Student: The site on this Streptomyces STAS domain-containing protein mixes acidic side chains and arginines with small hydrophobic patches along its strands. How does an antibody Fv cover all that without burying a charge unpaired?

Target: MTTSTSPGQQLPLAISADDERVIVTFHGVLYSSMALALEEQLQDPRLSGSREWLFDMGAVERIDLVCAYALLRVAGAAAAPSVRVTHANRRVERTLHHAGLHAVATFDA

Starting Fv: VH: QVQLVQSGAEVKKPGASVKVSCKASGYTFNHYGMHWVRQAPGQRPEWMGWIETALGVTKYSQKFQDRVNLTRDTSASTVFMELINLRFEDTAIYYCIRMPEDAPWGQGTLVTVSS VL: EIVLTQSPLSLPVTLGQPASISCRSSQDLLFSGGNTYLNWFQQRPGQSPRRLIYKVSNRASGVPDRFSGSGSGTDFTLRISRVEAEDIGVYYCMQSRQRPYTFGQGTRLEIK

Predicted complex (target, then binder):
Amino acid sequence: MTTSTSPGQQLPLAISADDERVIVTFHGVLYSSMALALEEQLQDPRLSGSREWLFDMGAVERIDLVCAYALLRVAGAAAAPSVRVTHANRRVERTLHHAGLHAVATFDA
Amino acid sequence: QVQLVQSGAEVKKPGASVKVSCKASGYTFNHYGMHWVRQAPGQRPEWMGWIETALGVTKYSQKFQDRVNLTRDTSASTVFMELINLRFEDTAIYYCIRMPEDAPWGQGTLVTVSS
Amino acid sequence: EIVLTQSPLSLPVTLGQPASISCRSSQDLLFSGGNTYLNWFQQRPGQSPRRLIYKVSNRASGVPDRFSGSGSGTDFTLRISRVEAEDIGVYYCMQSRQRPYTFGQGTRLEIK
Repeated sequence: MTTSTSPGQQLPLAISADDERVIVTFHGVLYSSMALALEEQLQDPRLSGSREWLFDMGAVERIDLVCAYALLRVAGAAAAPSVRVTHANRRVERTLHHAGLHAVATFDA
Repeated sequence: QVQLVQSGAEVKKPGASVKVSCKASGYTFNHYGMHWVRQAPGQRPEWMGWIETALGVTKYSQKFQDRVNLTRDTSASTVFMELINLRFEDTAIYYCIRMPEDAPWGQGTLVTVSS
Repeated sequence: EIVLTQSPLSLPVTLGQPASISCRSSQDLLFSGGNTYLNWFQQRPGQSPRRLIYKVSNRASGVPDRFSGSGSGTDFTLRISRVEAEDIGVYYCMQSRQRPYTFGQGTRLEIK
């Protein structure tokens, strides 16, 4: 069992390019304690180099409100002109909406 | 230079399984997912699924969902596609594809299912 | 799932003449931010497909400028301004707007 990880491996997300857009795939639970690290990891050049971001929430069980605000701050930056959230369960969607993410992101049904 | 090198051709009997490898080089493996398509003789390519390589999260076409399994070995920069319970109609060339940009395809792996 | 229909399925052409291939989608391929995810691939005999065009009209690296793409919504066109012998093969449109990604039937381009 490996105990040491690269920076960012502690967070339940991965950033990947897929056909001319960037997907951030989240999973598990996004706890309040992760919010600062989340903002730092989402400064990744792959995101700032793309005009389309897709937040895939399909494997997310729950997101704490502090993390939802972190996503709002990242998505509201001038370098992120189009942000979409997909597959969020009802609990996750409610929290993201409560944080105001719908003001800067489109939610897919 | 991006390269996707696949394992060699396979001949299988109906009911068997096959596992095709796709070794990637020339780019940061964990920054891109890997798609798999197949192309039966004289047919259009057919998308089978995709794997996100850092976490191993997969998405599959509904048609293949019950028979395909995508995995990866991050340390070897390699993705694997396993297809089980093979049928004659699974005879095809199987390709890995890394998107976006030029969207390079592997050289293809012919899987022939015959009795 | 999104169905792509190509026309014609067989396209005999004379060297040096233009060629045009149509692709019609069962659904609008516009995604977020104004991007439309329609691709064109070329498959030469015995080879893996190669991407020619992405997002309707952008040429992939190394693709000659005699290839161009156009269209919007559900109707798209690949044009070759002057056909060369190396252009023989099958051309596929492909949508990456949503999974499963789907391909058109293919257009076989042959020299008369």

Tutor: It needs polar partners for the charges and a close fit over the patches. Every structure and binding outcome here is computed, not measured. Residues are numbered sequentially along each chain, not by an antibody scheme.

Student: The first candidate is light-chain Y37->W, in CDR-L1. The tyrosine lies against target D19, R21 and E52 and hydrogen-bonds to that glutamate. Does the variant hold on more tightly?

Tutor: Seemingly not; its predicted grip loosens. Tryptophan keeps those contacts and adds target E20, while light-chain Y101 loses its bond to target R21. The larger ring may crowd this polar cluster, though the contacts don't settle it.

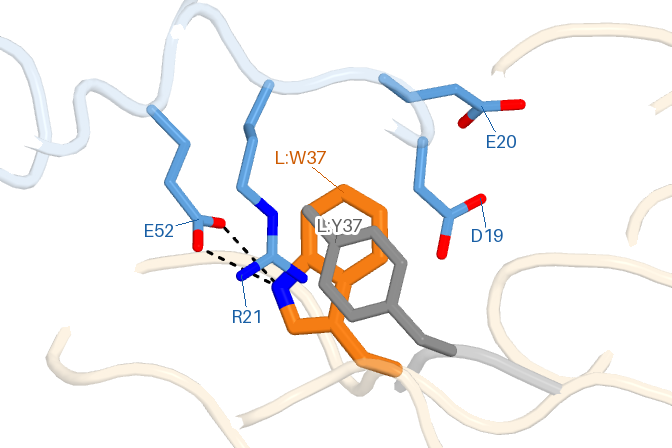
Light-chain Y37->W beside target D19, E20, R21 and E52, with the old side chain gray, the new one orange and target residues blue. Here and below, any dashes link polar atoms that lie close in one sampled model; the text counts only contacts that most of the models share.

Student: Next is heavy-chain L55->I/K59->H, in CDR-H2. The leucine touches target L13 and A14, and the lysine pairs with target D56. Would this bind less well than the starting design?

Tutor: No, it is predicted to bind better and becomes the current lead. Isoleucine meets target A14, T25 and H27, while histidine hydrogen-bonds to target D56 and rests against it and H87. Broader packing may explain the gain, but neither mutation can take sole credit.

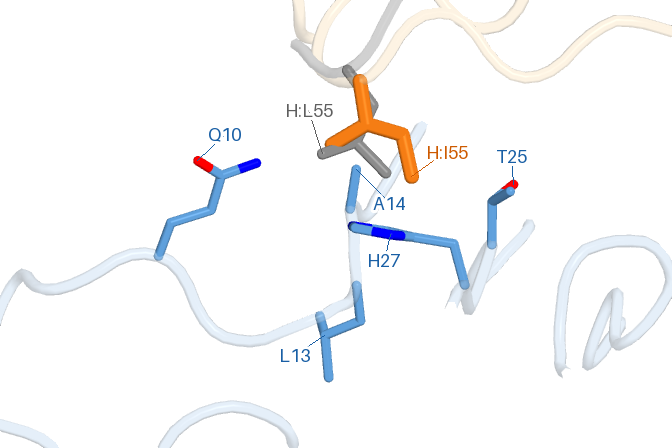
Heavy-chain L55->I near target Q10, L13, A14, T25 and H27.

Student: How does heavy-chain G33->H/light-chain G34->L change affinity? The first glycine grazes target S16 and A17, the second target E52.

Tutor: It probably lowers it sharply, and no reliable pose emerges. Either site may lack room for a side chain or need glycine's backbone freedom.

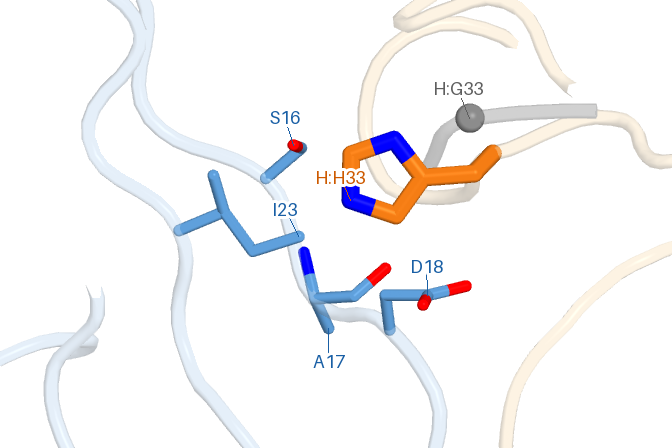
Heavy-chain G33->H laid onto the earlier design's pose, near target S16, A17, D18 and I23.

Student: Heavy-chain E52 sits against target A14 and T25, and light-chain Y37 bonds to the target's own E52. How should heavy-chain E52->I/light-chain Y37->F rank?

Tutor: Far below the current lead in predicted binding, without a trustworthy pose. Both mutations remove hydrogen-bonding groups, which could matter, but their effects can't be separated.

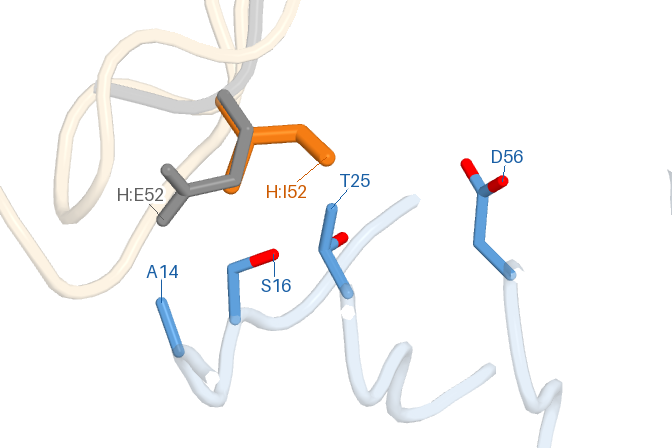
Heavy-chain E52->I laid onto the earlier design's pose, near target A14, S16, T25 and D56.

Student: Light-chain S32, in CDR-L1, hydrogen-bonds to target S82. Describe how S32->G binds.

Tutor: More tightly in the model, so it becomes the current lead. Glycine bonds to target S82 through the backbone. Neighbouring light-chain F31 gains a backbone bond to target R84, although light-chain R97 loses one to target R21. A more pliable loop may settle closer to the strand.

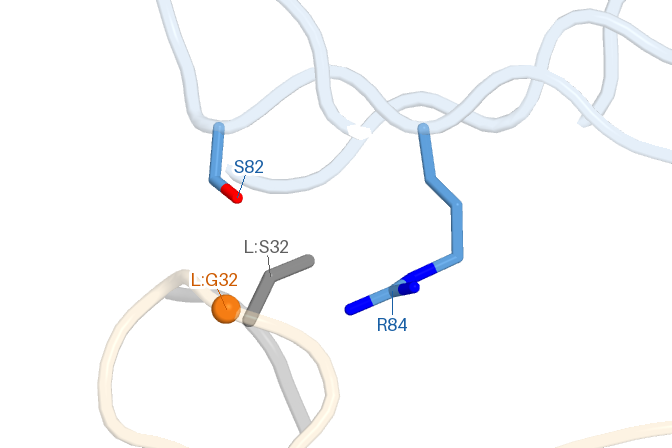
Light-chain S32->G beside target S82 and R84.

Student: Consider heavy-chain G33->E/light-chain R97->L. The glycine skims target S16 and A17; the CDR-L3 arginine pairs with target D108 but lies near positive R84. Is this a predicted improvement?

Tutor: No, a large step backward. Leucine packs against target R84 and makes a backbone bond to R21, but the salt bridge goes. Glutamate only brushes the target, and heavy-chain H31 and Y32 let go of target A17. A displaced CDR-H1 or the lost charge pair could outweigh any relief from repulsion.

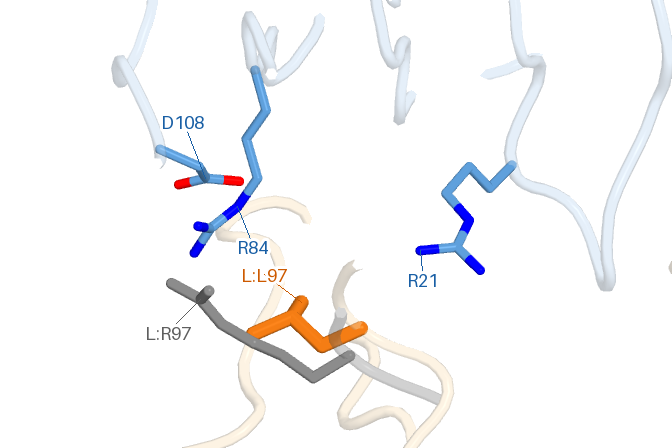
Light-chain R97->L near target R21, R84 and D108.

Student: Heavy-chain V57 touches target T25 and A59, while light-chain Y37 now bonds to target E52 and the E20 backbone. Does heavy-chain V57->W/light-chain Y37->W hold on more tightly?

Tutor: Seemingly not; its modelled grip loosens greatly. The heavy-chain tryptophan bonds to target H27, but heavy-chain H59 stops packing against target D56 and H87. The light-chain tryptophan makes neither of tyrosine's bonds. It is already unfavorable alone, and extra bulk in CDR-H2 may add to the cost.

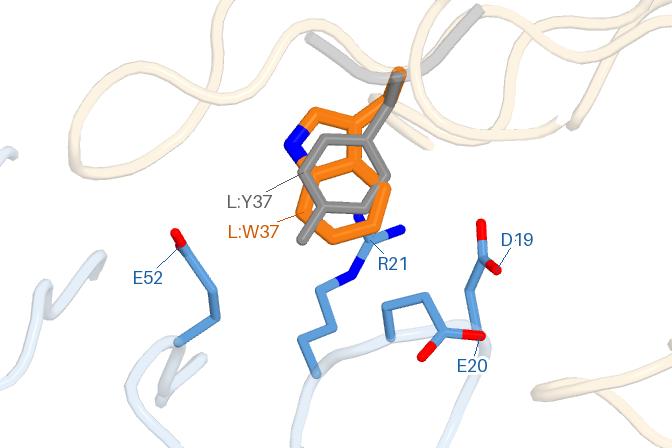
Light-chain Y37->W among target D19, E20, R21 and E52.

Student: Heavy-chain P100, in CDR-H3, rests against target A17 through E20. Would P100->G bind less well?

Tutor: No, it is expected to bind better, and becomes the current lead. Glycine makes a backbone hydrogen bond to target D19. Light-chain G33 and N35 gain backbone bonds to target E52, and light-chain K55 pairs with target E20, while some backbone bonds to target E20 and S82 disappear. Removing proline's ring frees an amide NH and adds flexibility, which plausibly suits this acidic turn.

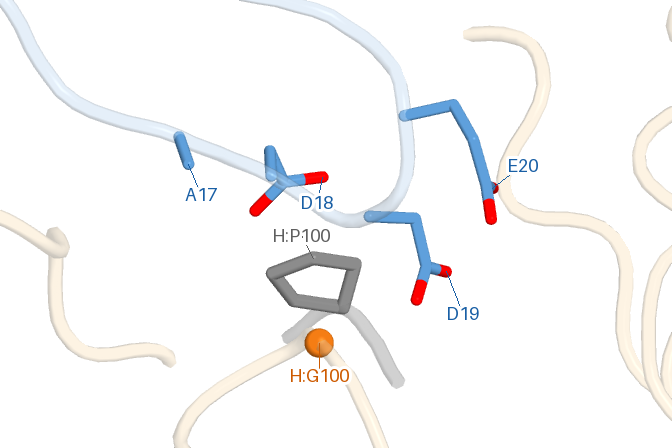
Heavy-chain P100->G beside target A17, D18, D19 and E20.

Student: Light-chain Y101, in CDR-L3, hydrogen-bonds to target D18 and R21. How does Y101->W change affinity?

Tutor: It probably leaves it unchanged, so tyrosine stays. Tryptophan makes no lasting contact, which suggests that those bonds add little or that something unseen compensates.

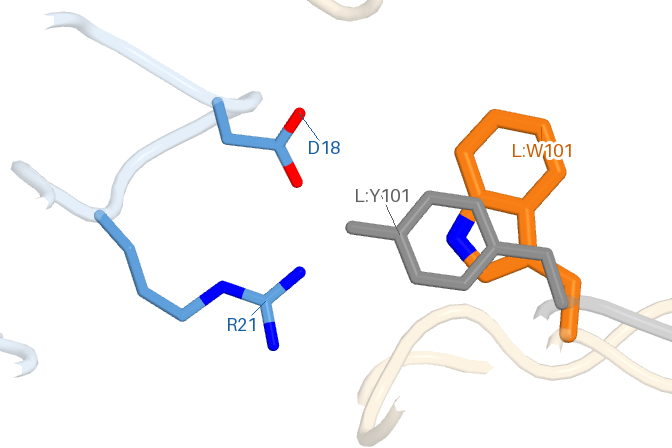
Light-chain Y101->W near target D18 and R21.

Student: Heavy-chain W50, in CDR-H2, lies against target I23. Where should W50->Q rank?

Tutor: Below the current lead in predicted binding. Glutamine finds no stable contact, and heavy-chain E52 trades packing against target A14 for a bond to S16. A smaller, polar side chain likely leaves the hydrophobic isoleucine poorly covered.

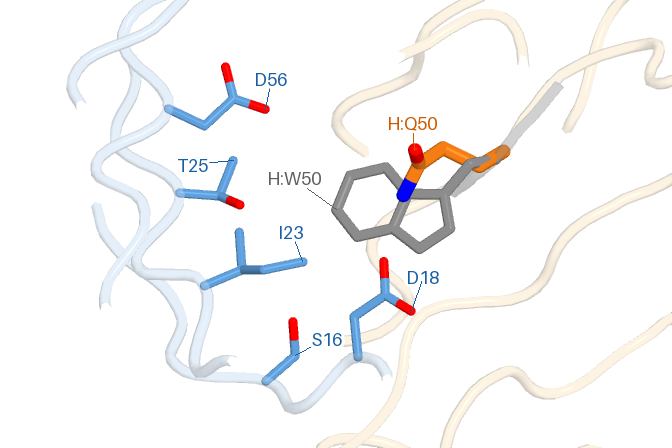
Heavy-chain W50->Q near target S16, D18, I23, T25 and D56.

Student: Describe how heavy-chain H59->K/light-chain Y37->F binds. The histidine engages target D56 and H87; the tyrosine touches target R21 and bonds to target E52.

Tutor: More weakly than the current lead, in the model. Lysine restores the salt bridge to target D56 but misses H87. Phenylalanine packs much as tyrosine does, yet has no hydroxyl to offer target E52. Either loss could be responsible.

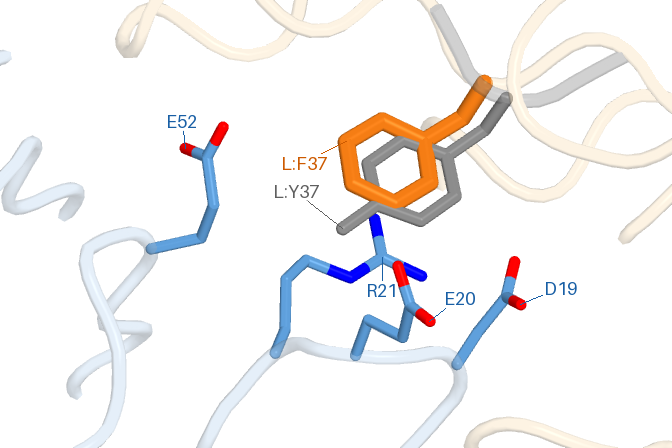
Light-chain Y37->F beside target D19, E20, R21 and E52.

Student: Heavy-chain I55 now covers target L13, A14, T25 and H27. Is I55->D predicted to be an improvement?

Tutor: No, a major setback. The antibody adopts a different pose, with aspartate making no consistent contact. Stripping water from a carboxylate is costly, and this largely nonpolar patch probably offers little in return.

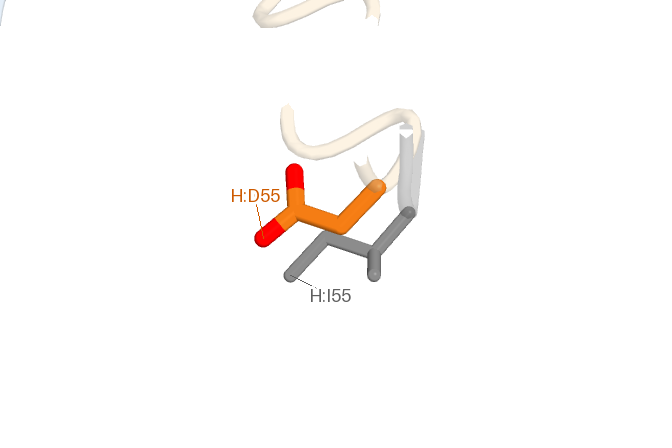
Heavy-chain I55->D, with the old binder laid onto the new pose and no target residue close enough to draw.

Student: Light-chain Y54, in the framework, only just reaches target E20. Does Y54->G hold on more tightly?

Tutor: Seemingly not; its predicted grip stays similar, and the mutation isn't kept. Glycine loses that faint contact, while light-chain R97 pairs with target D108. The ring appears peripheral.

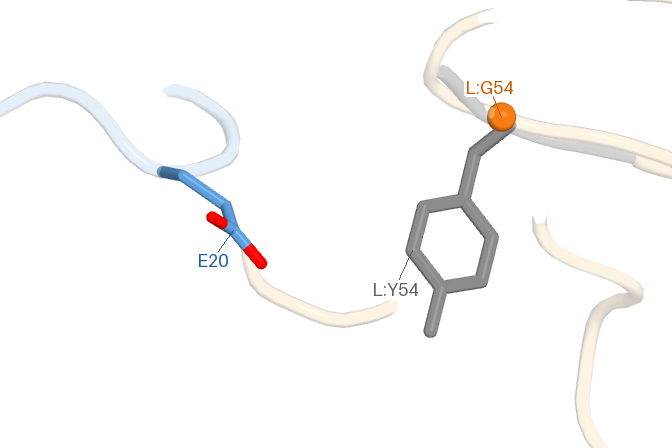
Light-chain Y54->G near target E20.

Student: Heavy-chain Y32 touches target A17. Light-chain F31 spans target R21, E52, W53, L54 and R84. Would heavy-chain Y32->L/light-chain F31->I bind less well?

Tutor: Yes, much less well by prediction. Leucine still meets target A17, but isoleucine reaches only target R84, and light-chain G33 and N35 lose their backbone bonds to target E52. The flat ring may anchor CDR-L1, although this pair doesn't isolate it.

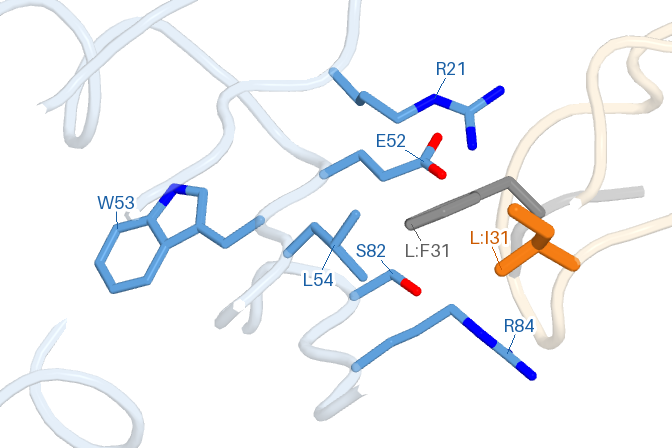
Light-chain F31->I near target R21, E52, W53, L54, S82 and R84.

Student: Heavy-chain M99, in CDR-H3, leans on target D18. How does M99->L change affinity?

Tutor: It probably stays about the same, so methionine remains. Leucine swaps that packing for a backbone-to-backbone bond with target D19, apparently an even trade.

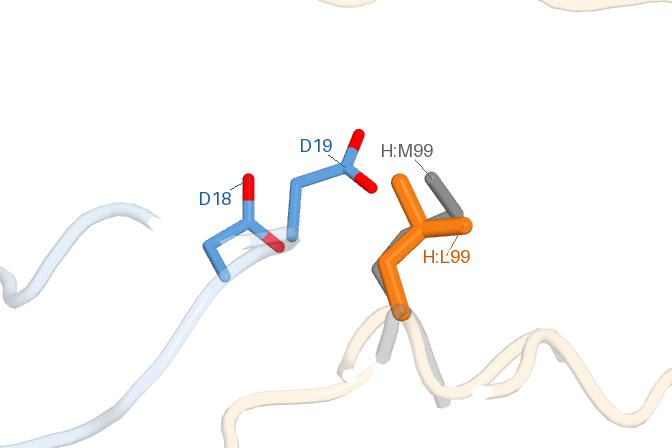
Heavy-chain M99->L beside target D18 and D19.

Student: How should light-chain Y54->N rank, replacing the tyrosine that grazes target E20?

Tutor: Level with the current lead in predicted binding, and it isn't adopted. Asparagine just brushes target D19. Like the glycine result, this suggests that the position contributes little.

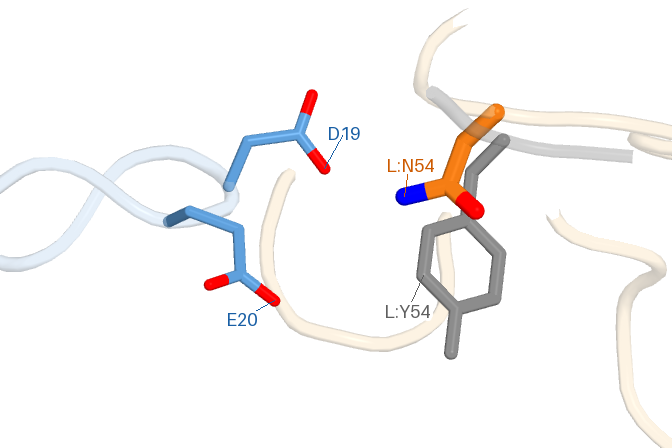
Light-chain Y54->N near target D19 and E20.

Student: Which design comes out best overall?

Tutor: The one carrying heavy-chain L55->I/K59->H/P100->G and light-chain S32->G. Its predicted binding is far better than the starting design's, and its modelled interface is confident.

Final Fv: VH: QVQLVQSGAEVKKPGASVKVSCKASGYTFNHYGMHWVRQAPGQRPEWMGWIETAIGVTHYSQKFQDRVNLTRDTSASTVFMELINLRFEDTAIYYCIRMGEDAPWGQGTLVTVSS VL: EIVLTQSPLSLPVTLGQPASISCRSSQDLLFGGGNTYLNWFQQRPGQSPRRLIYKVSNRASGVPDRFSGSGSGTDFTLRISRVEAEDIGVYYCMQSRQRPYTFGQGTRLEIK

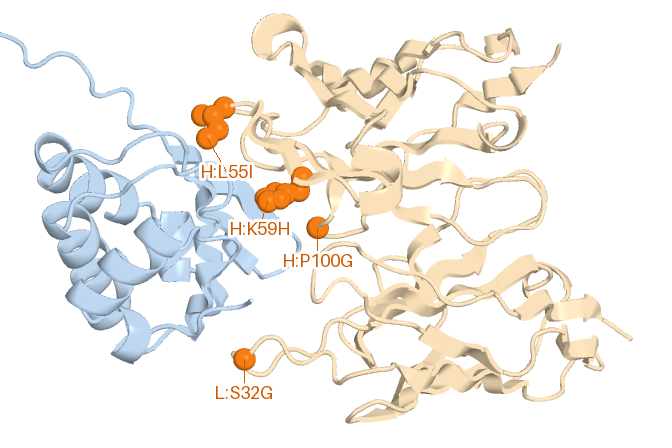
The whole final complex, with the target pale blue, the binder pale orange and side chains that differ from the start as orange spheres.

Student: So what does this target want from a binder?

Tutor: The predictions favor nonpolar cover on its strands: heavy-chain I55 over target L13, A14, T25 and H27, and heavy-chain W50 over target I23. They favor glycine at heavy-chain 100 and light-chain 32, where the backbone bonds to target D19 and S82, and tyrosine at light-chain 37, bonding to target E52. Evidence from paired mutations also supports heavy-chain H59 against target D56 and H87, and the aromatic ring of light-chain F31 between target R21 and R84. Light-chain R51, K55 and R99 supply positive partners for target D19, E20 and D56, though their importance is untested.

Light-chain 54 and 101 and heavy-chain 99 tolerate the substitutions tried. The predictions disfavor an acid at heavy-chain 55, a smaller polar residue at heavy-chain 50 and tryptophan at light-chain 37. Less certainly, they argue against adding bulk at heavy-chain 33 and 57 or light-chain 34, and against making heavy-chain E52 or light-chain R97 hydrophobic.